# Nanobody substitutions against MJ0944

The site on MJ0944, an uncharacterized protein from Methanocaldococcus jannaschii, poses a problem of mixed chemistry. Nonpolar side chains lie among lysines and small polar groups, spread over helix, strand and loop. A binder that covers such a surface displaces water from all of them, and must compensate any polar group it buries.

Target sequence: MLIGILSKKYVKEILELLNEKGELHFSQIHKEIPTHMSSLNRTLNELVKLGLISKRKEDNKQALPKTYYKLTPLGKKALLLYEVEKIIENSKNNQNIIIQIINGKNHNIINAKIVNIHNK

Starting nanobody sequence: QLQLVESGGGLVQPGGSLRLSCEASGFDSDYSVDGWYRQAPGKQRELVAYITYDGDIKYADSVKGRFTISRDNAKNTVYLQMNSLRPEDTAIYYCAKRAYTEDYPDGVYWGKGTPVTVSS

The two are predicted to dock like this:
Amino acid sequence: MLIGILSKKYVKEILELLNEKGELHFSQIHKEIPTHMSSLNRTLNELVKLGLISKRKEDNKQALPKTYYKLTPLGKKALLLYEVEKIIENSKNNQNIIIQIINGKNHNIINAKIVNIHNK
Amino acid sequence: QLQLVESGGGLVQPGGSLRLSCEASGFDSDYSVDGWYRQAPGKQRELVAYITYDGDIKYADSVKGRFTISRDNAKNTVYLQMNSLRPEDTAIYYCAKRAYTEDYPDGVYWGKGTPVTVSS
């Protein structure tokens, strides 16, 4: 399930953009993601539904609200799958790979360090 | 070209009703926020109500229970049903849309306004 969503068009770019920039409104995301606005909106809503990003509307009684998106803790963890994929794709058949995941207390924050340990 | 056209304003007695309409053209309604503002003489323009693309509705405290915002996407039209009108509702009413198109950056677009007068 998660791998399937992470492989969809532009999902990696969206998650990486939000990881780098933090909270962005729709037009800021669209400026960086070269797809039709309706397609971007559907993708963002799917990512919200799956809990990888969160959506908030400005609570502004004096103006029409902007909608903002940010990466959730789950979305941030999901980015690790792209890192693991890259390491696997670049490895040789006889190369050992060790991936160390250090969970933080109370929110399973992952300080994953991918370590390429040569044998011996 | 982007255009918002209001209609339905006029003179009405206290306790009466009016229905304002705002027809939009050239907008992509999939992610727009539609709303109504009003401006009384000598006062700042204030938000009256909005409806978001995903169906959330908000009203100014002064109009809750008396005004109803609705949208007909097939006609690209937003309505404001105003019931139990009071003299303090006298204002020029503007429809507004926060929208995004492929050729136009995110922003708020305004109609020309329709006057509403509530007096004996």
């Amino acid at each position: 399930m998660l791998i399937g969503i992470l492989s969809k068009k532009y999902v990696k770019e969206i998650l990486e953009l939000l990881n780098e920039k933090g909270e962005l409104h729709f037009s800021q995301i669209h400026k960086e993601i070269p797809t039709h606005m309706s397609s971007l909106n559907r993708t963002l809503n799917e990512l919200v539904k799956l809990g990888l990003i969160s959506k908030r509307k400005e609570d502004n009684k004096q103006a029409l609200p902007k909608t903002y998106y940010k990466l959730t803790p789950l979305g941030k963890k999901a980015l690790l799958l792209y890192e693991v994929e890259k390491i696997i794709e670049n490895s040789k058949n006889n190369q050992n790979i060790i991936i160390q995941i250090i969970n933080g207390k109370n929110h399973n924050i992952i300080n994953a360090k991918i370590v390429n340990i040569h044998n011996k | 070209q982007l255009q918002l056209v209001e209609s339905g304003g006029g003179l009405v007695q206290p306790g009466g009703s009016l229905r304002l309409s705002c027809e939009a053209s050239g907008f992509d309604s999939d992610y727009s926020v539609d709303g109504w503002y009003r401006q009384a003489p000598g006062k700042q323009r204030e938000l009256v109500a909005y409806i978001t693309y995903d169906g959330d509705i908000k009203y100014a405290d002064s109009v809750k229970g008396r005004f109803t915002i609705s949208r007909d996407n097939a006609k690209n039209t937003v309505y404001l049903q105003m019931n139990s009108l009071r003299p303090e509702d006298t204002a020029i009413y503007y429809c507004a849309k926060r929208a995004y198109t492929e050729d136009y950056p995110d922003g708020v677009y305004w109609g020309k306004g329709t006057p509403v007068t509530v007096s004996s």

Every structure and effect described here is a model's prediction, untested by experiment. Residues are numbered sequentially along each chain, not by an antibody scheme. Each mutant is made from the best design so far, the parent, and compared with it.

## Mutant 1: Y100->D/E102->Q

In the binder's CDR3, an aromatic ring becomes a carboxylate and a nearby acid becomes an amide. The starting nanobody has no reliable placement on the target, so its residues have no assignable contacts. The calculation disfavors the pair. The mutant's placement is also uncertain, and neither substitution can be blamed alone.

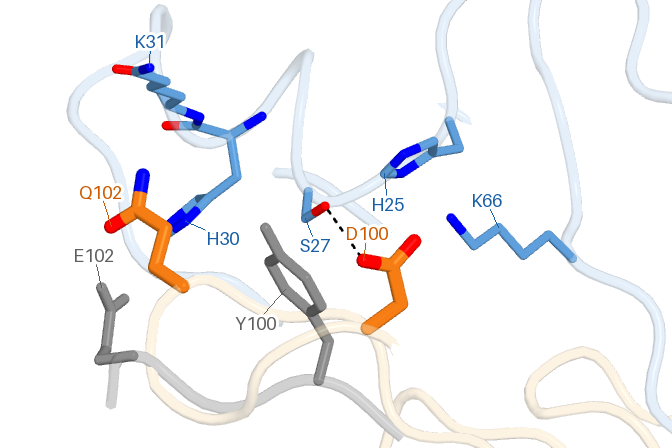
Y100->D/E102->Q, with old side chains in gray overlaid on the new pose, new ones in orange, and target H25, S27, H30, K31 and K66 in blue. Throughout, dashed lines are the polar contacts of just the one model drawn; the description keeps to bonds found in a majority of the models.

## Mutant 2: Y53->F

Binder Y53, in CDR2, loses its hydroxyl and keeps its ring. The modelled interaction is essentially unchanged, and the parent stays. With the binding geometry still unresolved, this says little about the hydroxyl's value in a formed interface.

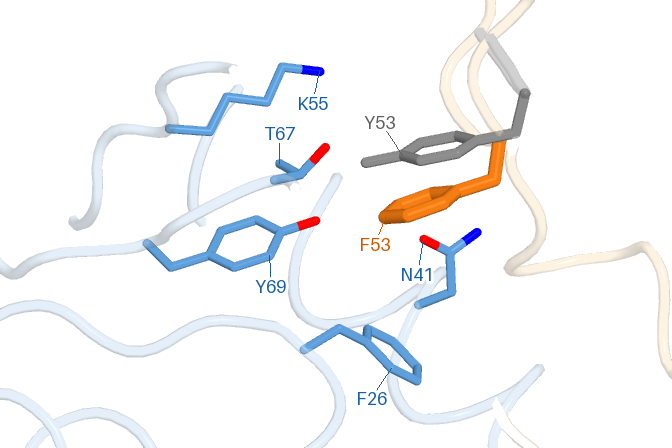
Y53->F with target F26, N41, K55, T67 and Y69.

## Mutant 3: G35->V/R98->D

The binder gains a branched side chain at CDR1 position 35 and reverses the charge at CDR3 position 98. The modelled interaction gets weaker. No dependable pose emerges to distinguish crowding by valine from an effect of the charge.

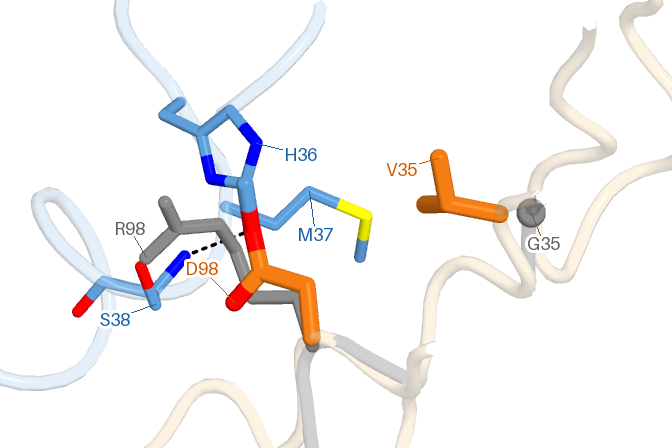
G35->V/R98->D, with the parent overlaid on the new pose, beside target H36, M37 and S38.

## Mutant 4: T101->Y

A large aromatic side chain replaces the binder's small CDR3 threonine. The calculation has no real preference, so threonine stays. The added surface does not settle the nanobody on the target.

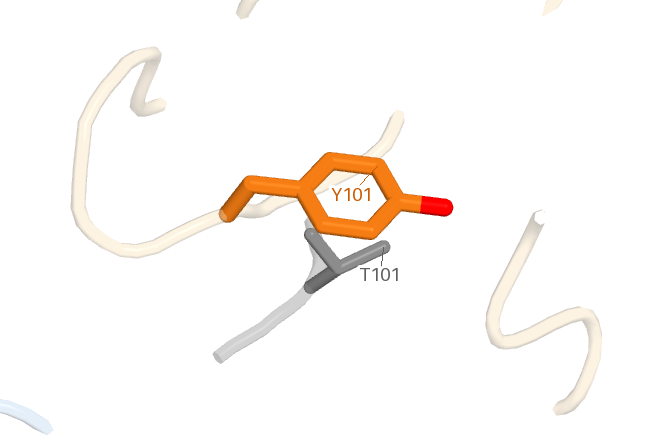
T101->Y in overlay, with no target residue near enough to draw.

## Mutant 5: R98->P

Proline replaces binder R98, removing a positive charge and restricting the CDR3 backbone. This mutant is disfavored by the calculation. Its docking remains uncertain, so the cost could lie in the lost arginine, the stiffer backbone or both.

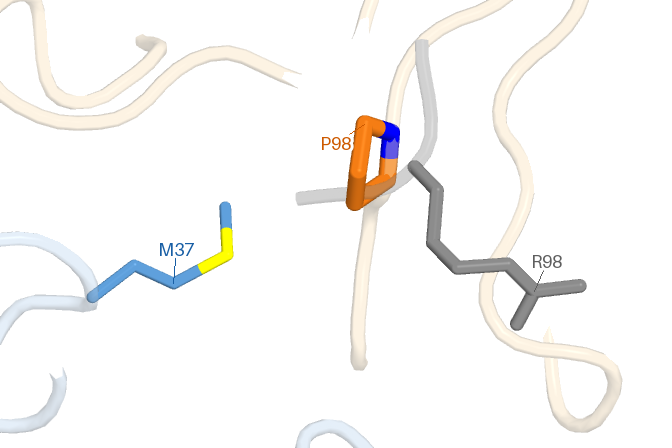
R98->P in overlay, with target M37.

## Mutant 6: D54->W

The short acid at binder position 54, in CDR2, becomes a bulky indole. The result is a weaker modelled interaction. Losing a negative charge may be costly against a lysine-rich target, though there are no trustworthy contacts here to confirm it.

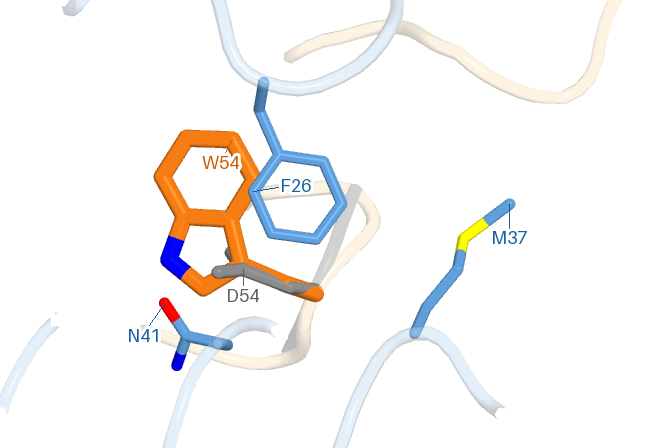
D54->W in overlay, with target F26, M37 and N41.

## Mutant 7: A96->W/R98->N

At the start of the binder's CDR3, alanine grows to tryptophan and arginine shrinks to a neutral amide. The calculation disfavors the combination, which again has no clear placement. Aspartate, proline and asparagine at 98 all appear in disfavored mutants, suggesting that arginine is useful, although only proline is tested alone.

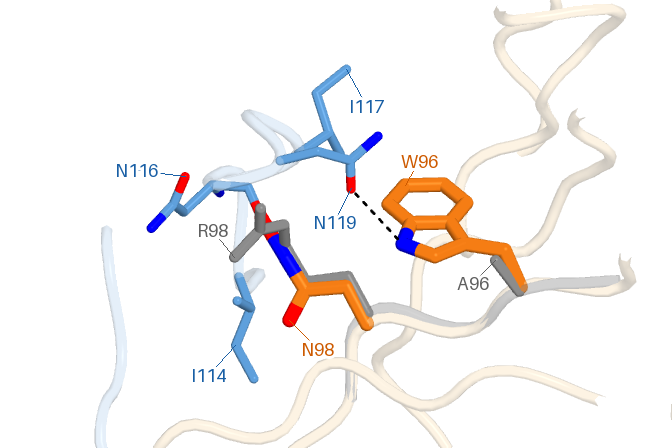
A96->W/R98->N in overlay, with target I114, N116, I117 and N119.

## Mutant 8: Y31->F

The hydroxyl is removed from binder Y31 in CDR1, whose partners in the starting design are unknown. The modelled interaction gets slightly stronger, and this mutant becomes the parent.

A credible pose now appears, with F31 resting against the helical target residues M37, S38 and N41. A plain ring probably suits this patch because it can cover the methionine without carrying a hydroxyl that needs water or a hydrogen-bond partner.

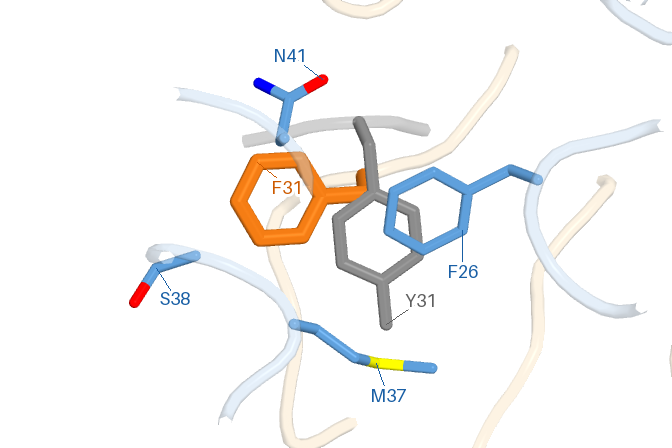
Y31->F with target F26, M37, S38 and N41.

## Mutant 9: V33->T/E102->G

Binder V33, in CDR1, lies against target L64 and P65 and becomes the similarly shaped but polar threonine. Binder E102, in CDR3, only grazes target H30 and becomes glycine. The calculation favors the pair, and both are carried forward.

T33 keeps target L64 but gives up P65, while G102 has no lasting partner. Elsewhere, binder F31 and Y53 both reach target F26, and the binder's framework Y37 gains a hydrogen bond to the backbone of target A63. Binder F31 leaves target S38, and binder D56 stops packing against target K57. Better seating around the target's phenylalanine may explain the gain, but the credit cannot be divided between the substitutions.

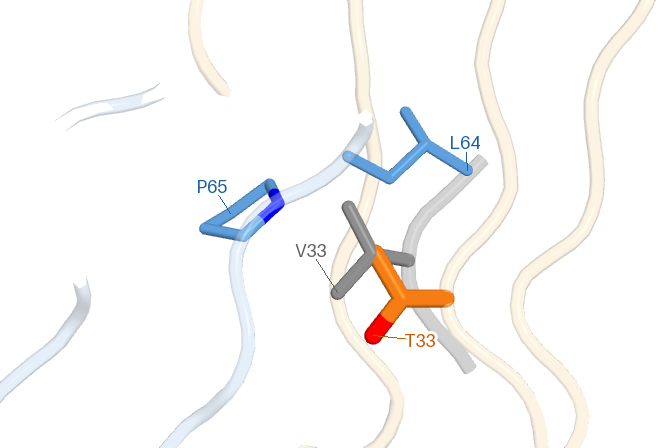
V33->T with target L64 and P65.

## Mutant 10: F31->H

Binder F31, now touching target F26, M37 and N41, becomes histidine. The modelled interaction weakens. The nanobody can no longer be placed reliably, perhaps because a smaller, polar ring is a poor partner for phenylalanine and methionine.

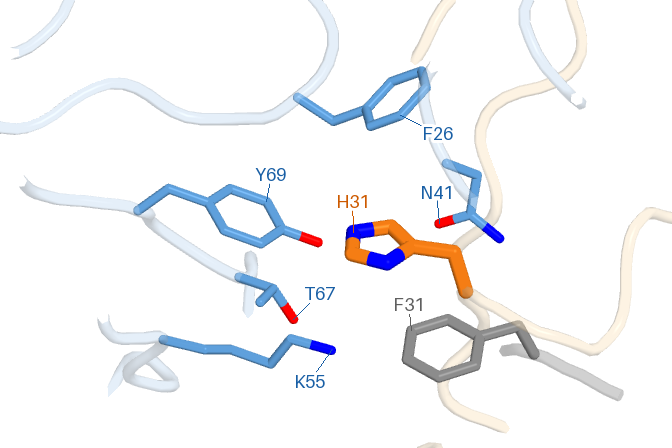
F31->H in overlay, with target F26, N41, K55, T67 and Y69.

## Mutant 11: F31->Y

The hydroxyl returns to the binder ring that covers target F26, M37 and N41. This reversal is disfavored by the calculation. The defined pose disappears even with T33 and G102 present, consistent with a patch that accommodates the hydroxyl poorly.

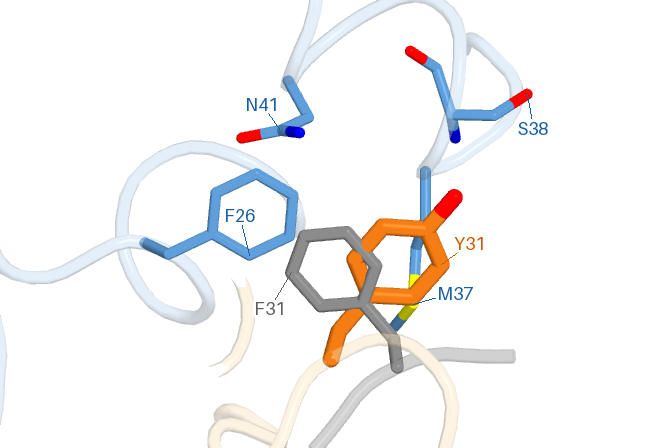
F31->Y with target F26, M37, S38 and N41.

## Mutant 12: F31->T

A short, branched side chain replaces binder F31 at its contact with target F26, M37 and N41. The modelled interaction gets weaker, so phenylalanine stays.

T31 still touches target F26 and N41 but misses M37, and the nanobody shifts. Binder T33 picks up target P65, and binder L47 meets target Q62 and A63. Meanwhile binder Y37 loses its hold on target A63, and binder Y53 leaves target F26. Threonine seems too short to span the patch.

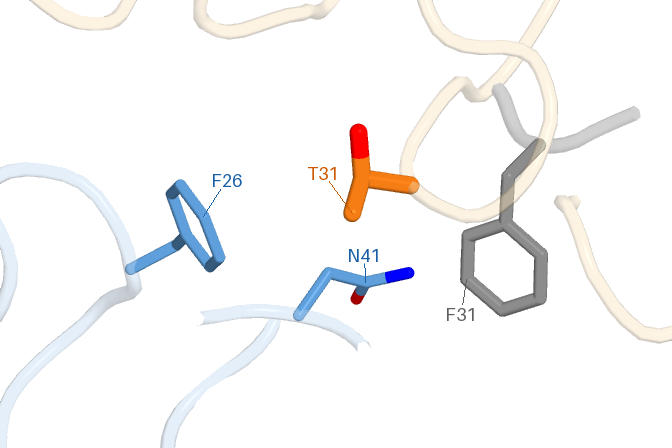
F31->T in overlay, with target F26 and N41.

## Mutant 13: Y104->D

Binder Y104, a CDR3 residue with no persistent target contact, becomes aspartate. The calculation favors this by a large margin, making it the new parent.

D104 has no steady partner either. However, binder F31 regains target S38, binder T52 and D56 settle against target K57, and a close approach between the positive charges of binder R98 and target K66 disappears. The acid may reshape CDR3 or offset positive charge near the target's lysines. Either explanation is indirect, since no contact of D104 itself accounts for the gain.

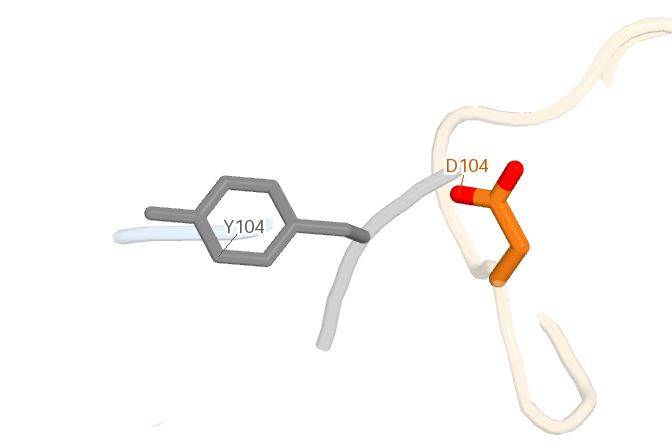
Y104->D in overlay, with no target residue within drawing range.

## Mutant 14: K58->W

Tryptophan replaces binder K58, a CDR2 residue with no stable target partner in this parent. The modelled interaction becomes far weaker.

W58 leans on target K61 and the pose moves. Binder T33 and L47 gain contacts along the target loop at P65, Q62 and A63, but binder F31 loses target M37 and S38, and binder Y53 loses target F26. As with F31->T, extra contact on the loop appears to be poor compensation for loosened aromatic packing on the helices.

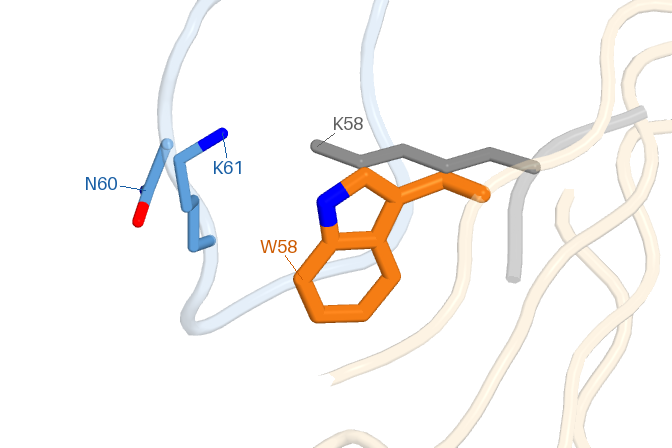
K58->W with target N60 and K61.

## Mutant 15: F31->Y

In the parent carrying D104, binder F31 touches target F26, M37, S38 and N41, and it is changed to tyrosine. The calculation strongly disfavors the mutant.

Y31 keeps only target S38 and N41, losing both nonpolar partners. Binder Y53 and A96 come away from target F26 and L64 respectively, and binder D106 loses its hydrogen bond to target S27. Binder L47 and Y50 add loop contacts, while binder K58 approaches the like-charged target K61. The hydroxyl appears to disturb the fit well beyond its own neighborhood.

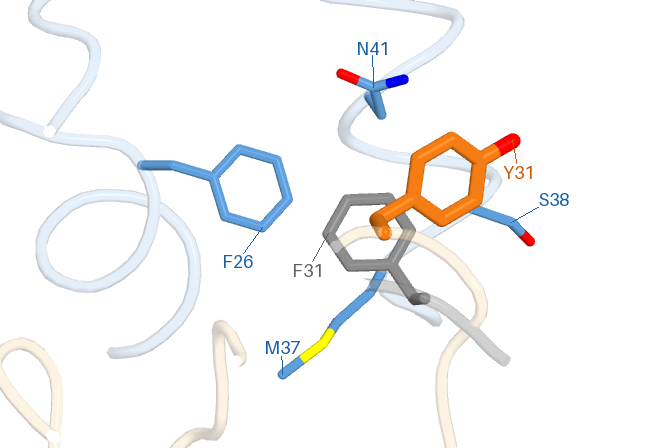
F31->Y beside target F26, M37, S38 and N41.

## Mutant 16: T101->S

Binder T101, which just brushes target M37, loses a methyl group. The modelled interaction strengthens slightly, and serine is carried forward. S101 makes no sustained contact with the target, so the contacts do not explain this small gain.

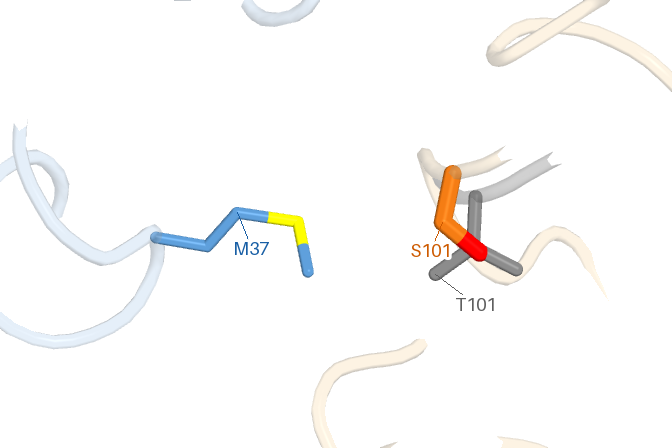
T101->S with target M37.

## Mutant 17: F31->Y

With S101 in place, tyrosine replaces binder F31, which still covers target F26, M37, S38 and N41. A much weaker modelled interaction results.

Y31 lies against target H36, M37 and S38 and hydrogen-bonds to S38, but leaves F26 and N41. Binder D56 and D106 gain salt bridges to target K55 and K66 respectively. Against that, binder D54 loses its salt bridge to target K57, binder T52 and Y53 lose packing on target K57 and T67, and binder R98 again nears the charge of target K66. Even a hydroxyl with a partner seems not to repay displacing the ring.

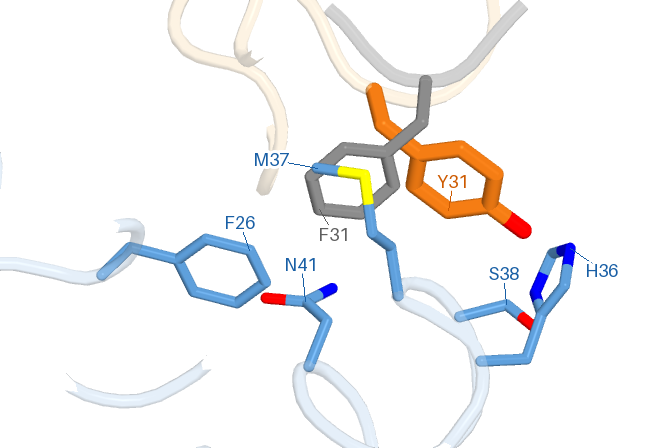
F31->Y with target F26, H36, M37, S38 and N41.

## Mutant 18: Y50->M

Binder Y50, in CDR2, rests on target P65 and becomes a flexible methionine. The calculation rates the two about equally, and the parent is kept.

M50 reaches target K57 and L64 as well as P65. New polar links join binder D56 to target K55, binder K58 to target N60, and binder R98 to the backbone of target A63. However, binder Y37 loses its own bond to that backbone and its packing on target L64, and binder Y53 leaves target T67. The gains and losses plausibly cancel.

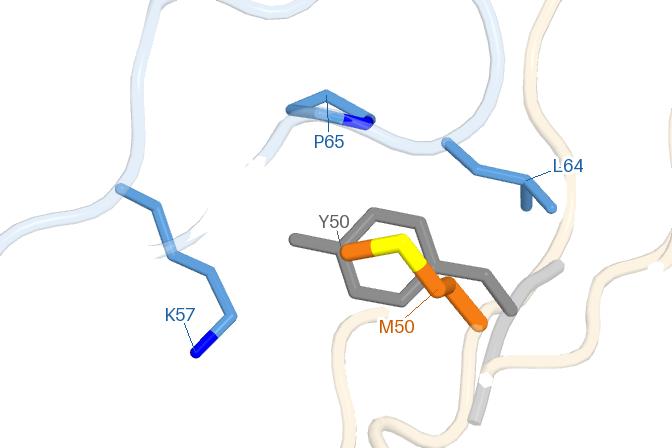
Y50->M with target K57, L64 and P65.

## Mutant 19: K97->V

Binder K97, near the base of CDR3, has only a glancing contact with target L64 and becomes valine. The mutant is heavily disfavored by the calculation and has no reliable pose. So marginal a contact hardly explains this. The lysine may instead support a CDR3 shape that a short, branched side chain cannot maintain.

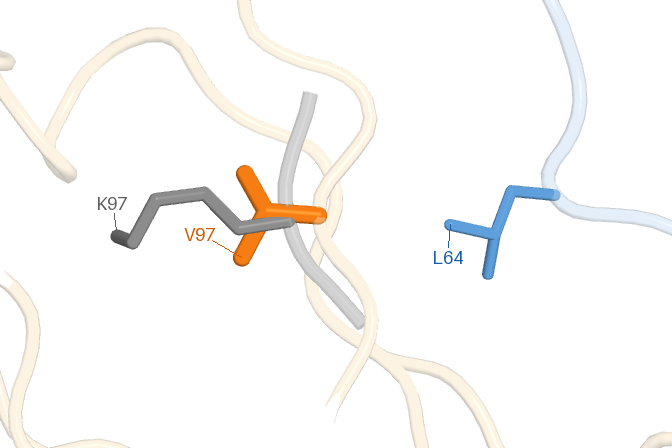
K97->V with target L64.

## Y31->F/V33->T/T101->S/E102->G/Y104->D

The best design overall is mutant 16. Its modelled interaction is far stronger than that of the starting nanobody, although the interface is predicted with only moderate confidence.

Final sequence: QLQLVESGGGLVQPGGSLRLSCEASGFDSDFSTDGWYRQAPGKQRELVAYITYDGDIKYADSVKGRFTISRDNAKNTVYLQMNSLRPEDTAIYYCAKRAYSGDDPDGVYWGKGTPVTVSS

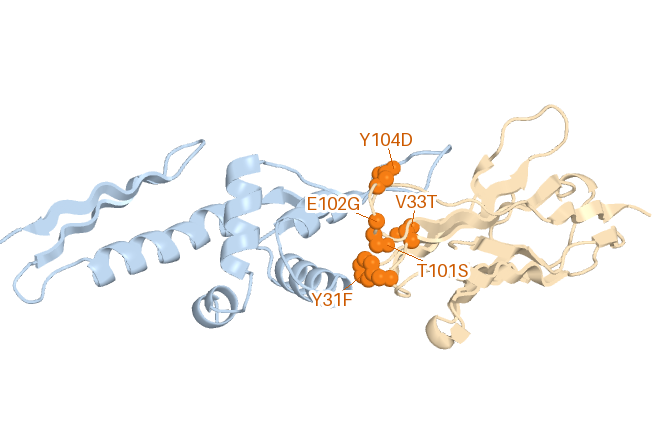
The final complex, with the target in pale blue, the binder in pale orange and the side chains that differ from the start as orange spheres.

## What this target wants from a binder

On the target's helices, the predictions favor aromatic cover. Binder F31 spans target F26, M37, S38 and N41, and is preferred to tyrosine, histidine and threonine. Binder Y100 also covers target F26 and M37, while binder Y53 contacts target F26, N41 and T67 and hydrogen-bonds to Y69.

Along the target loop from A63 to K66, the favored design combines packing with hydrogen bonds to the backbone. Binder Y37 and R98 supply the donors, small T33 and A96 fit against target L64, and Y50 covers target P65, where methionine does about as well.

Around these patches, the favored design matches charges. Binder D54 pairs with target K55 and K57, binder D56 with target K57, and binder K58 with target D59. Binder D106 hydrogen-bonds to target S27 and lies against K66. Away from direct contact, the predictions strongly prefer aspartate to tyrosine at binder position 104 and slightly prefer serine to threonine at 101.

The predictions argue against polar side chains at binder position 31, tryptophan at 54 or 58, valine at 97 and probably the loss of R98. Above all, they favor keeping the binder's rings seated on target F26 and M37 over collecting extra contacts elsewhere.